A phenylalanine juts from a helix of the target, a bacterial helix-turn-helix transcriptional regulator, offering its ring to a binder amid small alanines and acidic side chains. The binder considered here is an 83-residue minibinder that meets this site with a helix and a sheet.

Target sequence: MSVQIIEKNGQPEWAVIPYEEYQRLVAEAEMLQDIRAFDEAKVALANGDEELIPSEVTYALLDGAHPIRVWREYRGLTQQQVADAAGISKPYLSQLESGQRNGTTEVLAAIAKALNVSLDDVVMAEQET

Starting binder sequence: DRSYRDALLEALREARPYVDELRRSDPALASDMTVNFARHREGDVVRVFVFLSDADGDELPALPPVVYRLRSEDGELVVGPAA

Predicted complex (target, then binder):
């Protein structure tokens, strides 16, 4: 590998390397970042700061099931139990799960707390035609 | 302006075909074996790691971890060595 150094005021400022070597260095840096992120994910799982997501949950979300219903069923909770914990009526929760209503941020945060997930886990992905 | 959830769902969508192929192509994966996902966010990069567990819930480290990287508008599935 050859490197040409371009100096400014006697100090190295730029380096010129073959494009193929640049590509290799970027790929190696990304691999290092992936390894570090993997180690951090394992630590978070071991500490209880993060939860494994079973494929059944992931597939249900990808198939378009409402996240509130998916997580509620995974936790083994009834609509009444979640509604009570979130301070809303069961019919309102049912409308949220069916997509008939979108809910306010405050309501969704209360539901997320009741399900022990983050707010991001209970919102539907927005799709534009 | 995409939410973290939108980015995570996209990463999971891109990983699904690989997970499905792994289950089909490896007869050593028994019906009691589970496929699990872990997510990791660093700035605008979301990584999804695939973990295989036995019936007791113990990790099966014989397979390399699969990582999916998503940067804002792009995604890349990477099969990497075991760390």
């Amino acid at each position: 590998m050859s490197v040409q150094i371009i100096e400014k005021n006697g100090q190295p400022e730029w380096a010129v390397i073959p494009y193929e070597e640049y590509q290799r260095l970027v790929a190696e840096a990304e691999m290092l970042q992936d390894i570090r992120a993997f180690d951090e994910a394992k630590v978070a799982l071991a500490n209880g700061d993060e939860e494994l997501i079973p494929s059944e949950v992931t597939y249900a979300l990808l198939d378009g099931a409402h996240p509130i219903r998916v997580w509620r069923e995974y936790r083994g909770l009834t609509q009444q139990q979640v509604a009570d914990a979130a301070g809303i009526s069961k019919p309102y929760l049912s409308q949220l799960e069916s997509g008939q209503r979108n809910g306010t941020t405050e309501v969704l945060a209360a539901i997320a707390k009741a399900l022990n997930v983050s707010l991001d886990d209970v919102v539907m992905a927005e799709q534009e035609t | 302006d995409r939410s973290y959830r939108d980015a995570l769902l996209e990463a999971l969508r891109e990983a699904r075909p690989y997970v499905d192929e792994l289950r089909r192509s490896d007869p050593a994966l028994a019906s009691d074996m589970t496929v699990n996902f872990a997510r990791h966010r660093e700035g605008d990069v979301v990584r999804v790691f695939v973990f295989l567990s036995d019936a007791d819930g113990d990790e099966l480290p014989a397979l390399p971890p699969v990582v999916y990287r998503l940067r804002s508008e792009d995604g890349e599935l990477v099969v990497g060595p075991a760390a």

All structures and binding effects below are computed predictions, not experimental findings. Swaps always refer to the binder, and each variant is compared with the working design, the best so far.

The first variant is D20E+F49K+R69K. The binder's Asp20 hydrogen-bonds to target Tyr59, its Phe49 rests on target Ala37, Phe38 and Ala41, and its Arg69 forms salt bridges with target Glu30 and Asp34. The change seems to hurt predicted binding badly, and no reliable pose emerges. Lysine on a nonpolar patch is a plausible cause, but the swaps cannot be separated here.

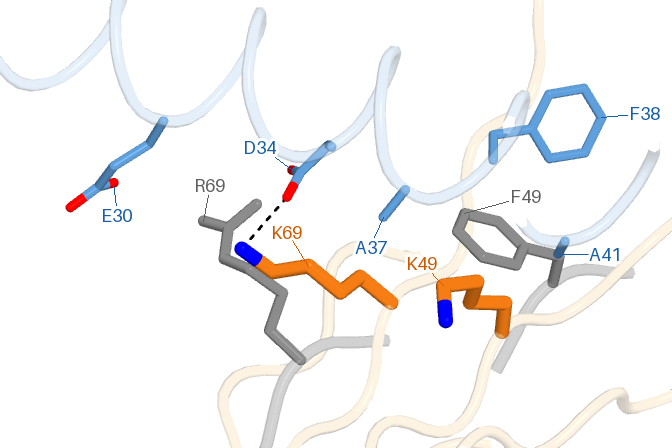
F49K and R69K near target Glu30, Asp34 and Phe38, with old side chains gray, new ones orange and target residues blue. Here and below, any dashes link polar atoms that lie close in one sampled model; the text goes by what most predictions agree on, which may be fewer bonds.

R39Y replaces an arginine that lies against target Ile53 and pairs with target Glu50 and Asp121. Predicted binding falls steeply, and the binder cannot be placed with confidence. A neutral ring probably cannot satisfy this acidic spot.

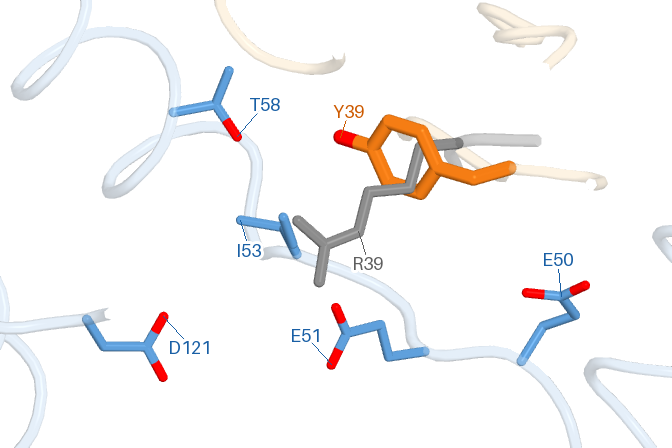
R39Y near target Glu50, Ile53 and Asp121.

Next comes R2Y+H40Y+R47Y. Arg2 has no lasting contact, His40 touches target Ala37 and hydrogen-bonds to Glu40, and Arg47 lies along target Gln33, Asp34 and Ala37, forming a salt bridge with Asp34. This binder is expected to bind more tightly, and it becomes the working design. Tyr2 stays free. Tyr40 keeps the hydrogen bond and extends over target Ala41 and Ala44, while Tyr47 covers Asp34 and Ala37. Broad rings may suit this alanine-rich face, though no single swap can be credited. Elsewhere, binder Tyr4 gains a hydrogen bond to target Glu50 as Arg39 loses its salt bridge there.

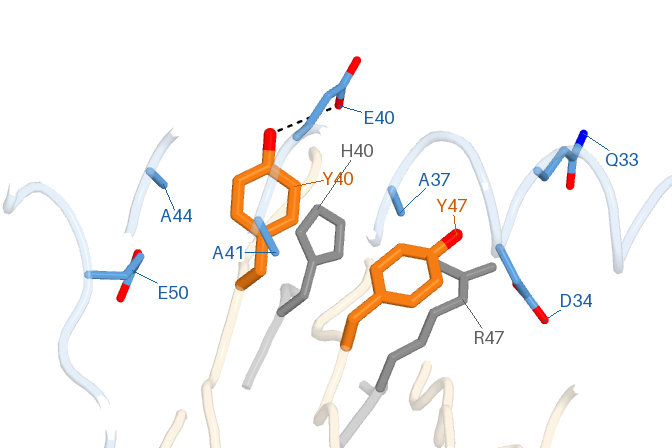
H40Y and R47Y near target Asp34, Ala37, Glu40, Ala41 and Ala44.

F49L alters the ring that rests on target Ala37, Phe38 and Ala41. With leucine in place, predicted binding is far weaker than for the working design, and the pose is uncertain. Leucine is nonpolar too, so size or aromatic shape appears to matter.

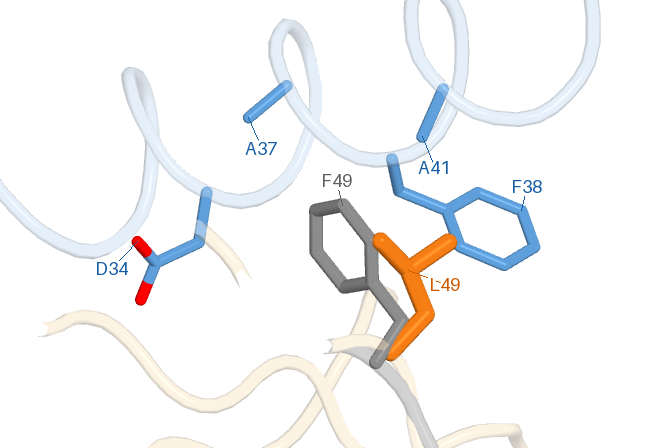
F49L near target Ala37, Phe38 and Ala41.

F37R changes a residue whose backbone hydrogen-bonds to target Ile53 and whose ring meets target Ser55, Thr58 and Tyr59. The model reports severely impaired binding, with no dependable pose. Arginine likely fits poorly because it brings a charge into a space suited to a nonpolar ring.

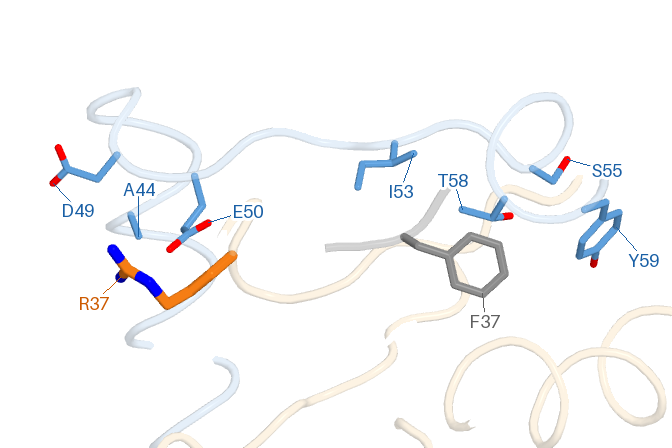
F37R, laid onto the earlier design's pose, near target Ile53, Ser55, Thr58 and Tyr59.

R69K now appears alone, replacing the arginine paired with target Glu30 and Asp34. The variant is predicted to be better able to bind, and it becomes the working design. Lys69 leaves Glu30 and settles against Asp34, keeping that salt bridge. The shorter side chain may fit Asp34 more neatly. The first variant's decline therefore probably arose from its other swaps.

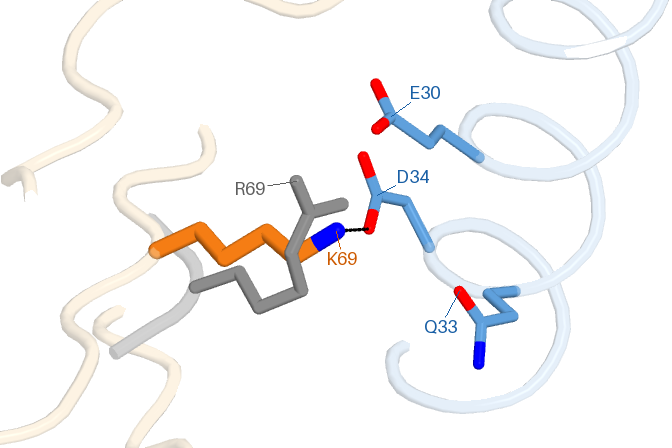
R69K near target Glu30, Gln33 and Asp34.

L12E alters a helix residue nestled against target Thr58, Tyr59 and Leu62. The change seems to hurt modelled binding greatly. Glu12 keeps these neighbors and hydrogen-bonds to Thr58 and Tyr59, but binder Arg16 loses its salt bridge to target Asp63. The new bonds probably fail to repay the cost of burying a carboxylate.

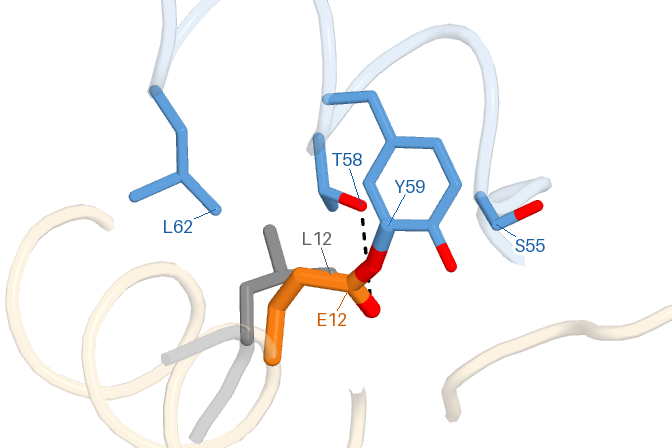
L12E near target Thr58, Tyr59 and Leu62.

F49L returns on the current working design, where Phe49 touches target Phe38 and Ala41. Predicted binding drops sharply, again without a trustworthy pose. The apparent need for the ring persists with lysine at position 69.

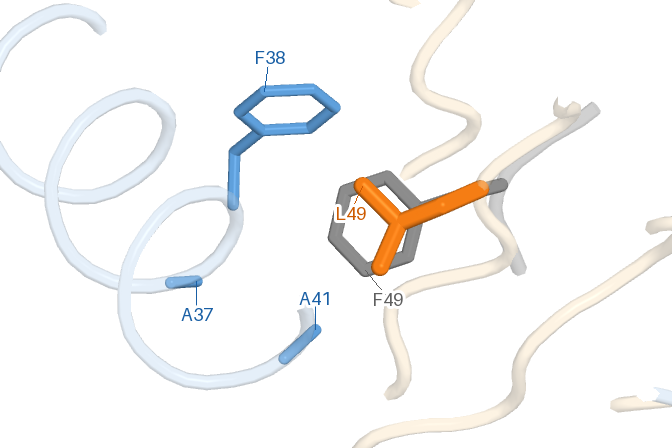
F49L near target Ala37, Phe38 and Ala41.

In D1S+E42V+F51Y, Asp1 has no stable partner, Glu42 sits near the like charge of target Glu40, and Phe51 touches target Phe38, Leu45 and Leu52. This binder is expected to bind much less tightly. Ser1 stays free, Val42 only grazes target Gln33 and Ala37, and Tyr51 keeps the leucines but loses Phe38. An added hydroxyl may disturb this nonpolar cluster, although the other swaps could contribute.

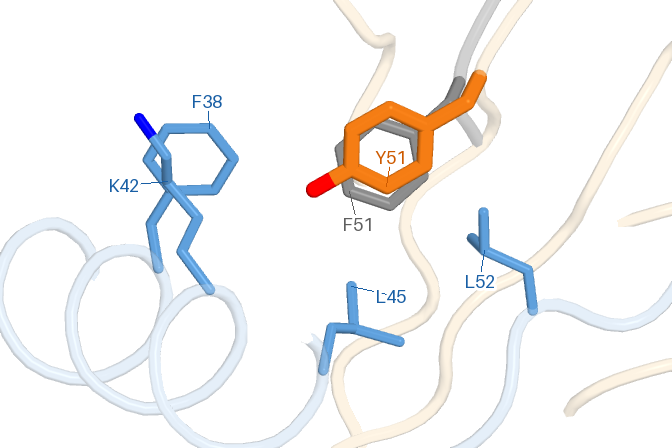
F51Y near target Phe38, Leu45 and Leu52.

L9M changes a helix leucine that meets target Leu61 and Leu62. With methionine in place, computed binding is far weaker. Met9 touches the same residues, while binder Tyr4 loses its hold on target Glu50. Leucine's compact, branched shape may seat the helix better.

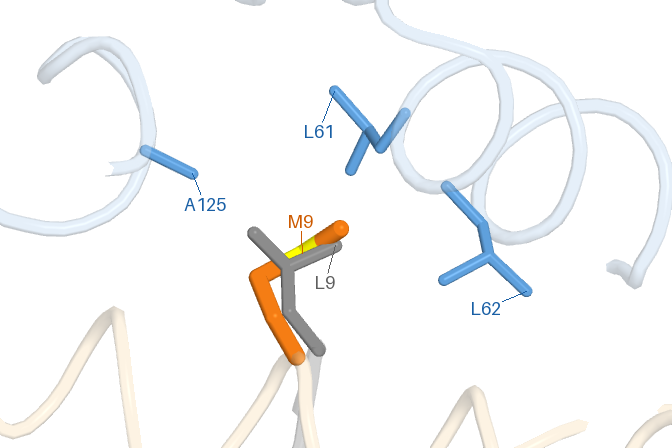
L9M near target Leu61, Leu62 and Ala125.

E73H alters a loop residue with no regular target contact. The model reports greatly impaired binding. His73 finds no partner either, and the small shifts elsewhere, such as binder Tyr40 leaving target Ala44, do not explain the result.

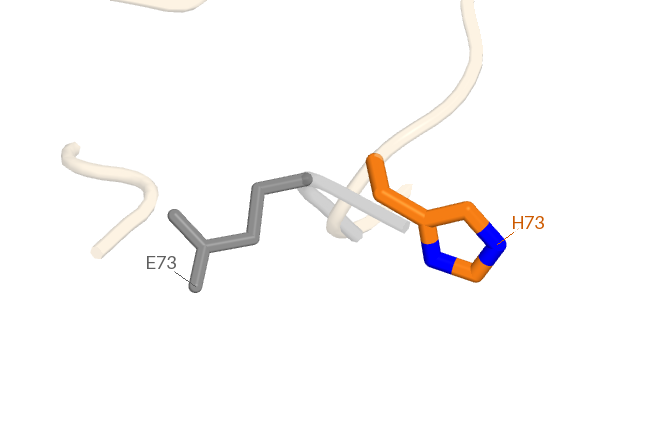
E73H, with the old binder laid onto the new pose and no target residue close enough to be drawn.

L9F puts a ring in place of the leucine beside target Leu61 and Leu62. The variant is predicted to be much less able to bind. Phe9 keeps both neighbors and reaches target Ala125, but binder Ser3 and Tyr4 lose their contacts with target Asp120 and Glu50. As with methionine, shape seems more important than added nonpolar surface.

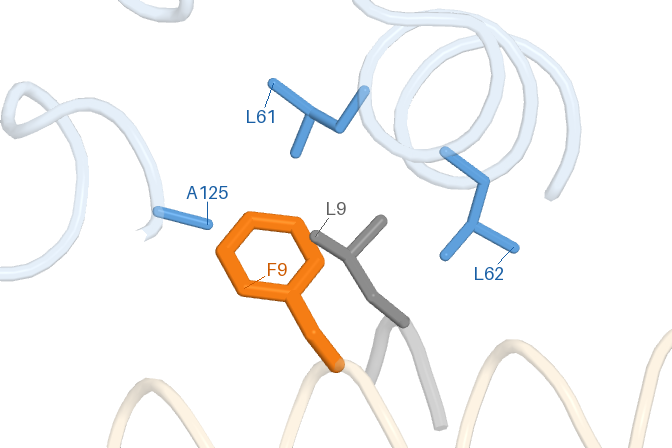
L9F near target Leu61, Leu62 and Ala125.

In D6E+A38L+K69R, Asp6 has no persistent contact, Ala38 touches target Leu45, and Lys69 pairs with target Asp34. The change seems to hurt predicted binding severely. Glu6 stays free, Leu38 also reaches target Ala41 and Leu52, and Arg69 keeps the salt bridge. Binder Leu12 and Phe37 both lose target Tyr59. Leucine may crowd the interface, but the variant also undoes a favorable swap, so the cause remains open.

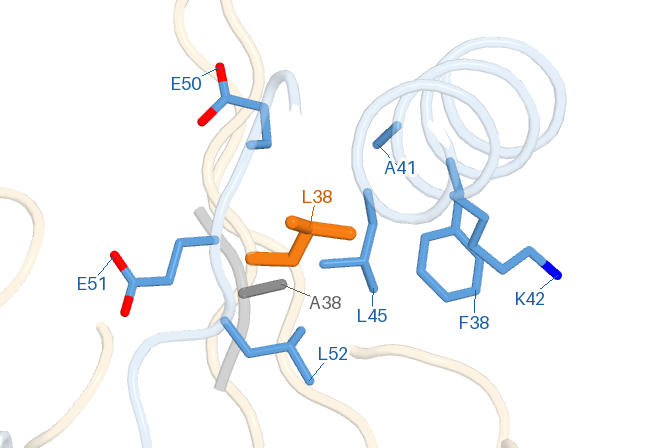
A38L near target Ala41, Leu45 and Leu52.

F49V substitutes valine for the ring on target Phe38 and Ala41. Predicted binding falls steeply, and the model settles on no convincing pose. Like leucine and lysine, valine presumably cannot supply the broad, flat surface this patch favors.

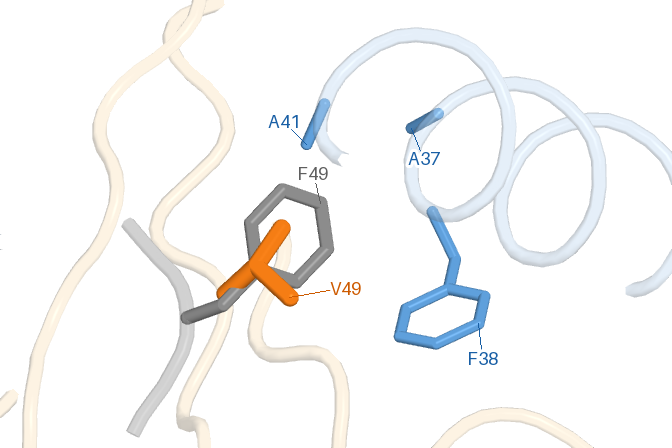
F49V near target Ala37, Phe38 and Ala41.

F37A removes the ring lying against target Ser55, Thr58 and Tyr59. This binder is expected to bind far less tightly. Ala37 of the binder keeps the backbone hydrogen bond to target Ile53 and touches that residue, but loses the ring's contacts. Together with the arginine result, this suggests that strand pairing needs the support of a large nonpolar side chain.

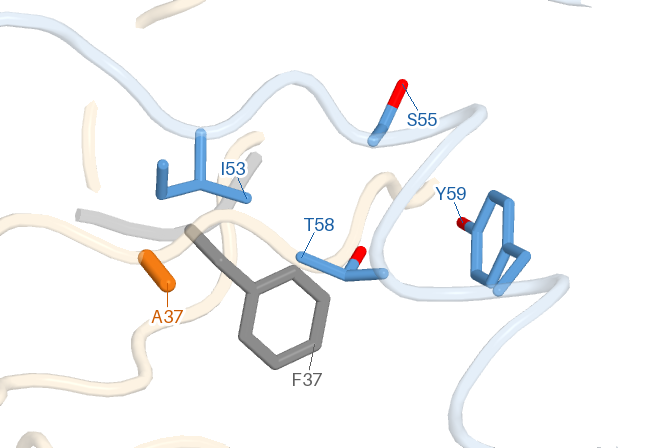
F37A near target Ile53, Ser55, Thr58 and Tyr59.

R39K changes the arginine that rests on target Ile53 and pairs with Asp121. With lysine in place, modelled binding is much weaker. Lys39 stays on Ile53 but pairs with target Glu50, which binder Tyr4 no longer contacts. Tyrosine and lysine both fare poorly here, suggesting that arginine's reach to Asp121 matters beyond charge alone.

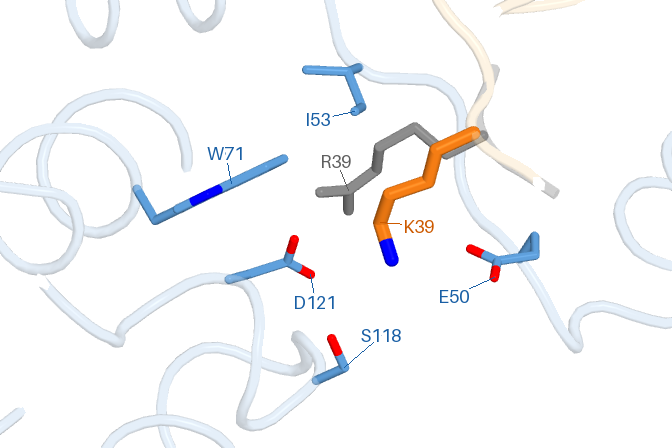
R39K near target Glu50, Ile53 and Asp121.

The best design overall carries R2Y+H40Y+R47Y+R69K. It is predicted to bind far better than the starting binder, with a confidently modelled interface.

Final binder sequence: DYSYRDALLEALREARPYVDELRRSDPALASDMTVNFARYREGDVVYVFVFLSDADGDELPALPPVVYKLRSEDGELVVGPAA

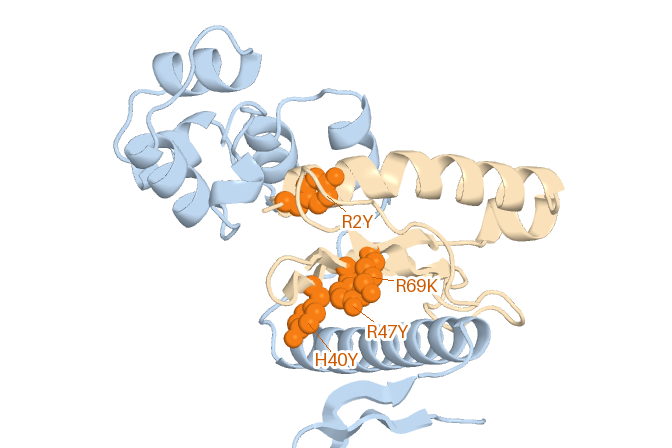
The final complex, with the target pale blue, the binder pale orange and side chains that differ from the start shown as orange spheres.

For this target, the predictions favor a binder strand that pairs through Val35 and Phe37 with the backbone of target Ser55 and Ile53, with the Phe37 ring against target Thr58 and Tyr59. They favor phenylalanine at binder position 49 over target Phe38 and Ala41, and probably at 51 too. Leucines at 9 and 12 suit the patch around target Leu62. Tyrosines at 40 and 47, tested only together and with Tyr2, appear to suit the alanine-rich helix face. Positive charge is specific to each position: the predictions prefer arginine at 39, facing target Asp121, and lysine at 69, facing target Asp34. They disfavor shrinking the rings at 37 and 49, placing charges in nonpolar patches, and enlarging position 9, even when a swap adds contacts.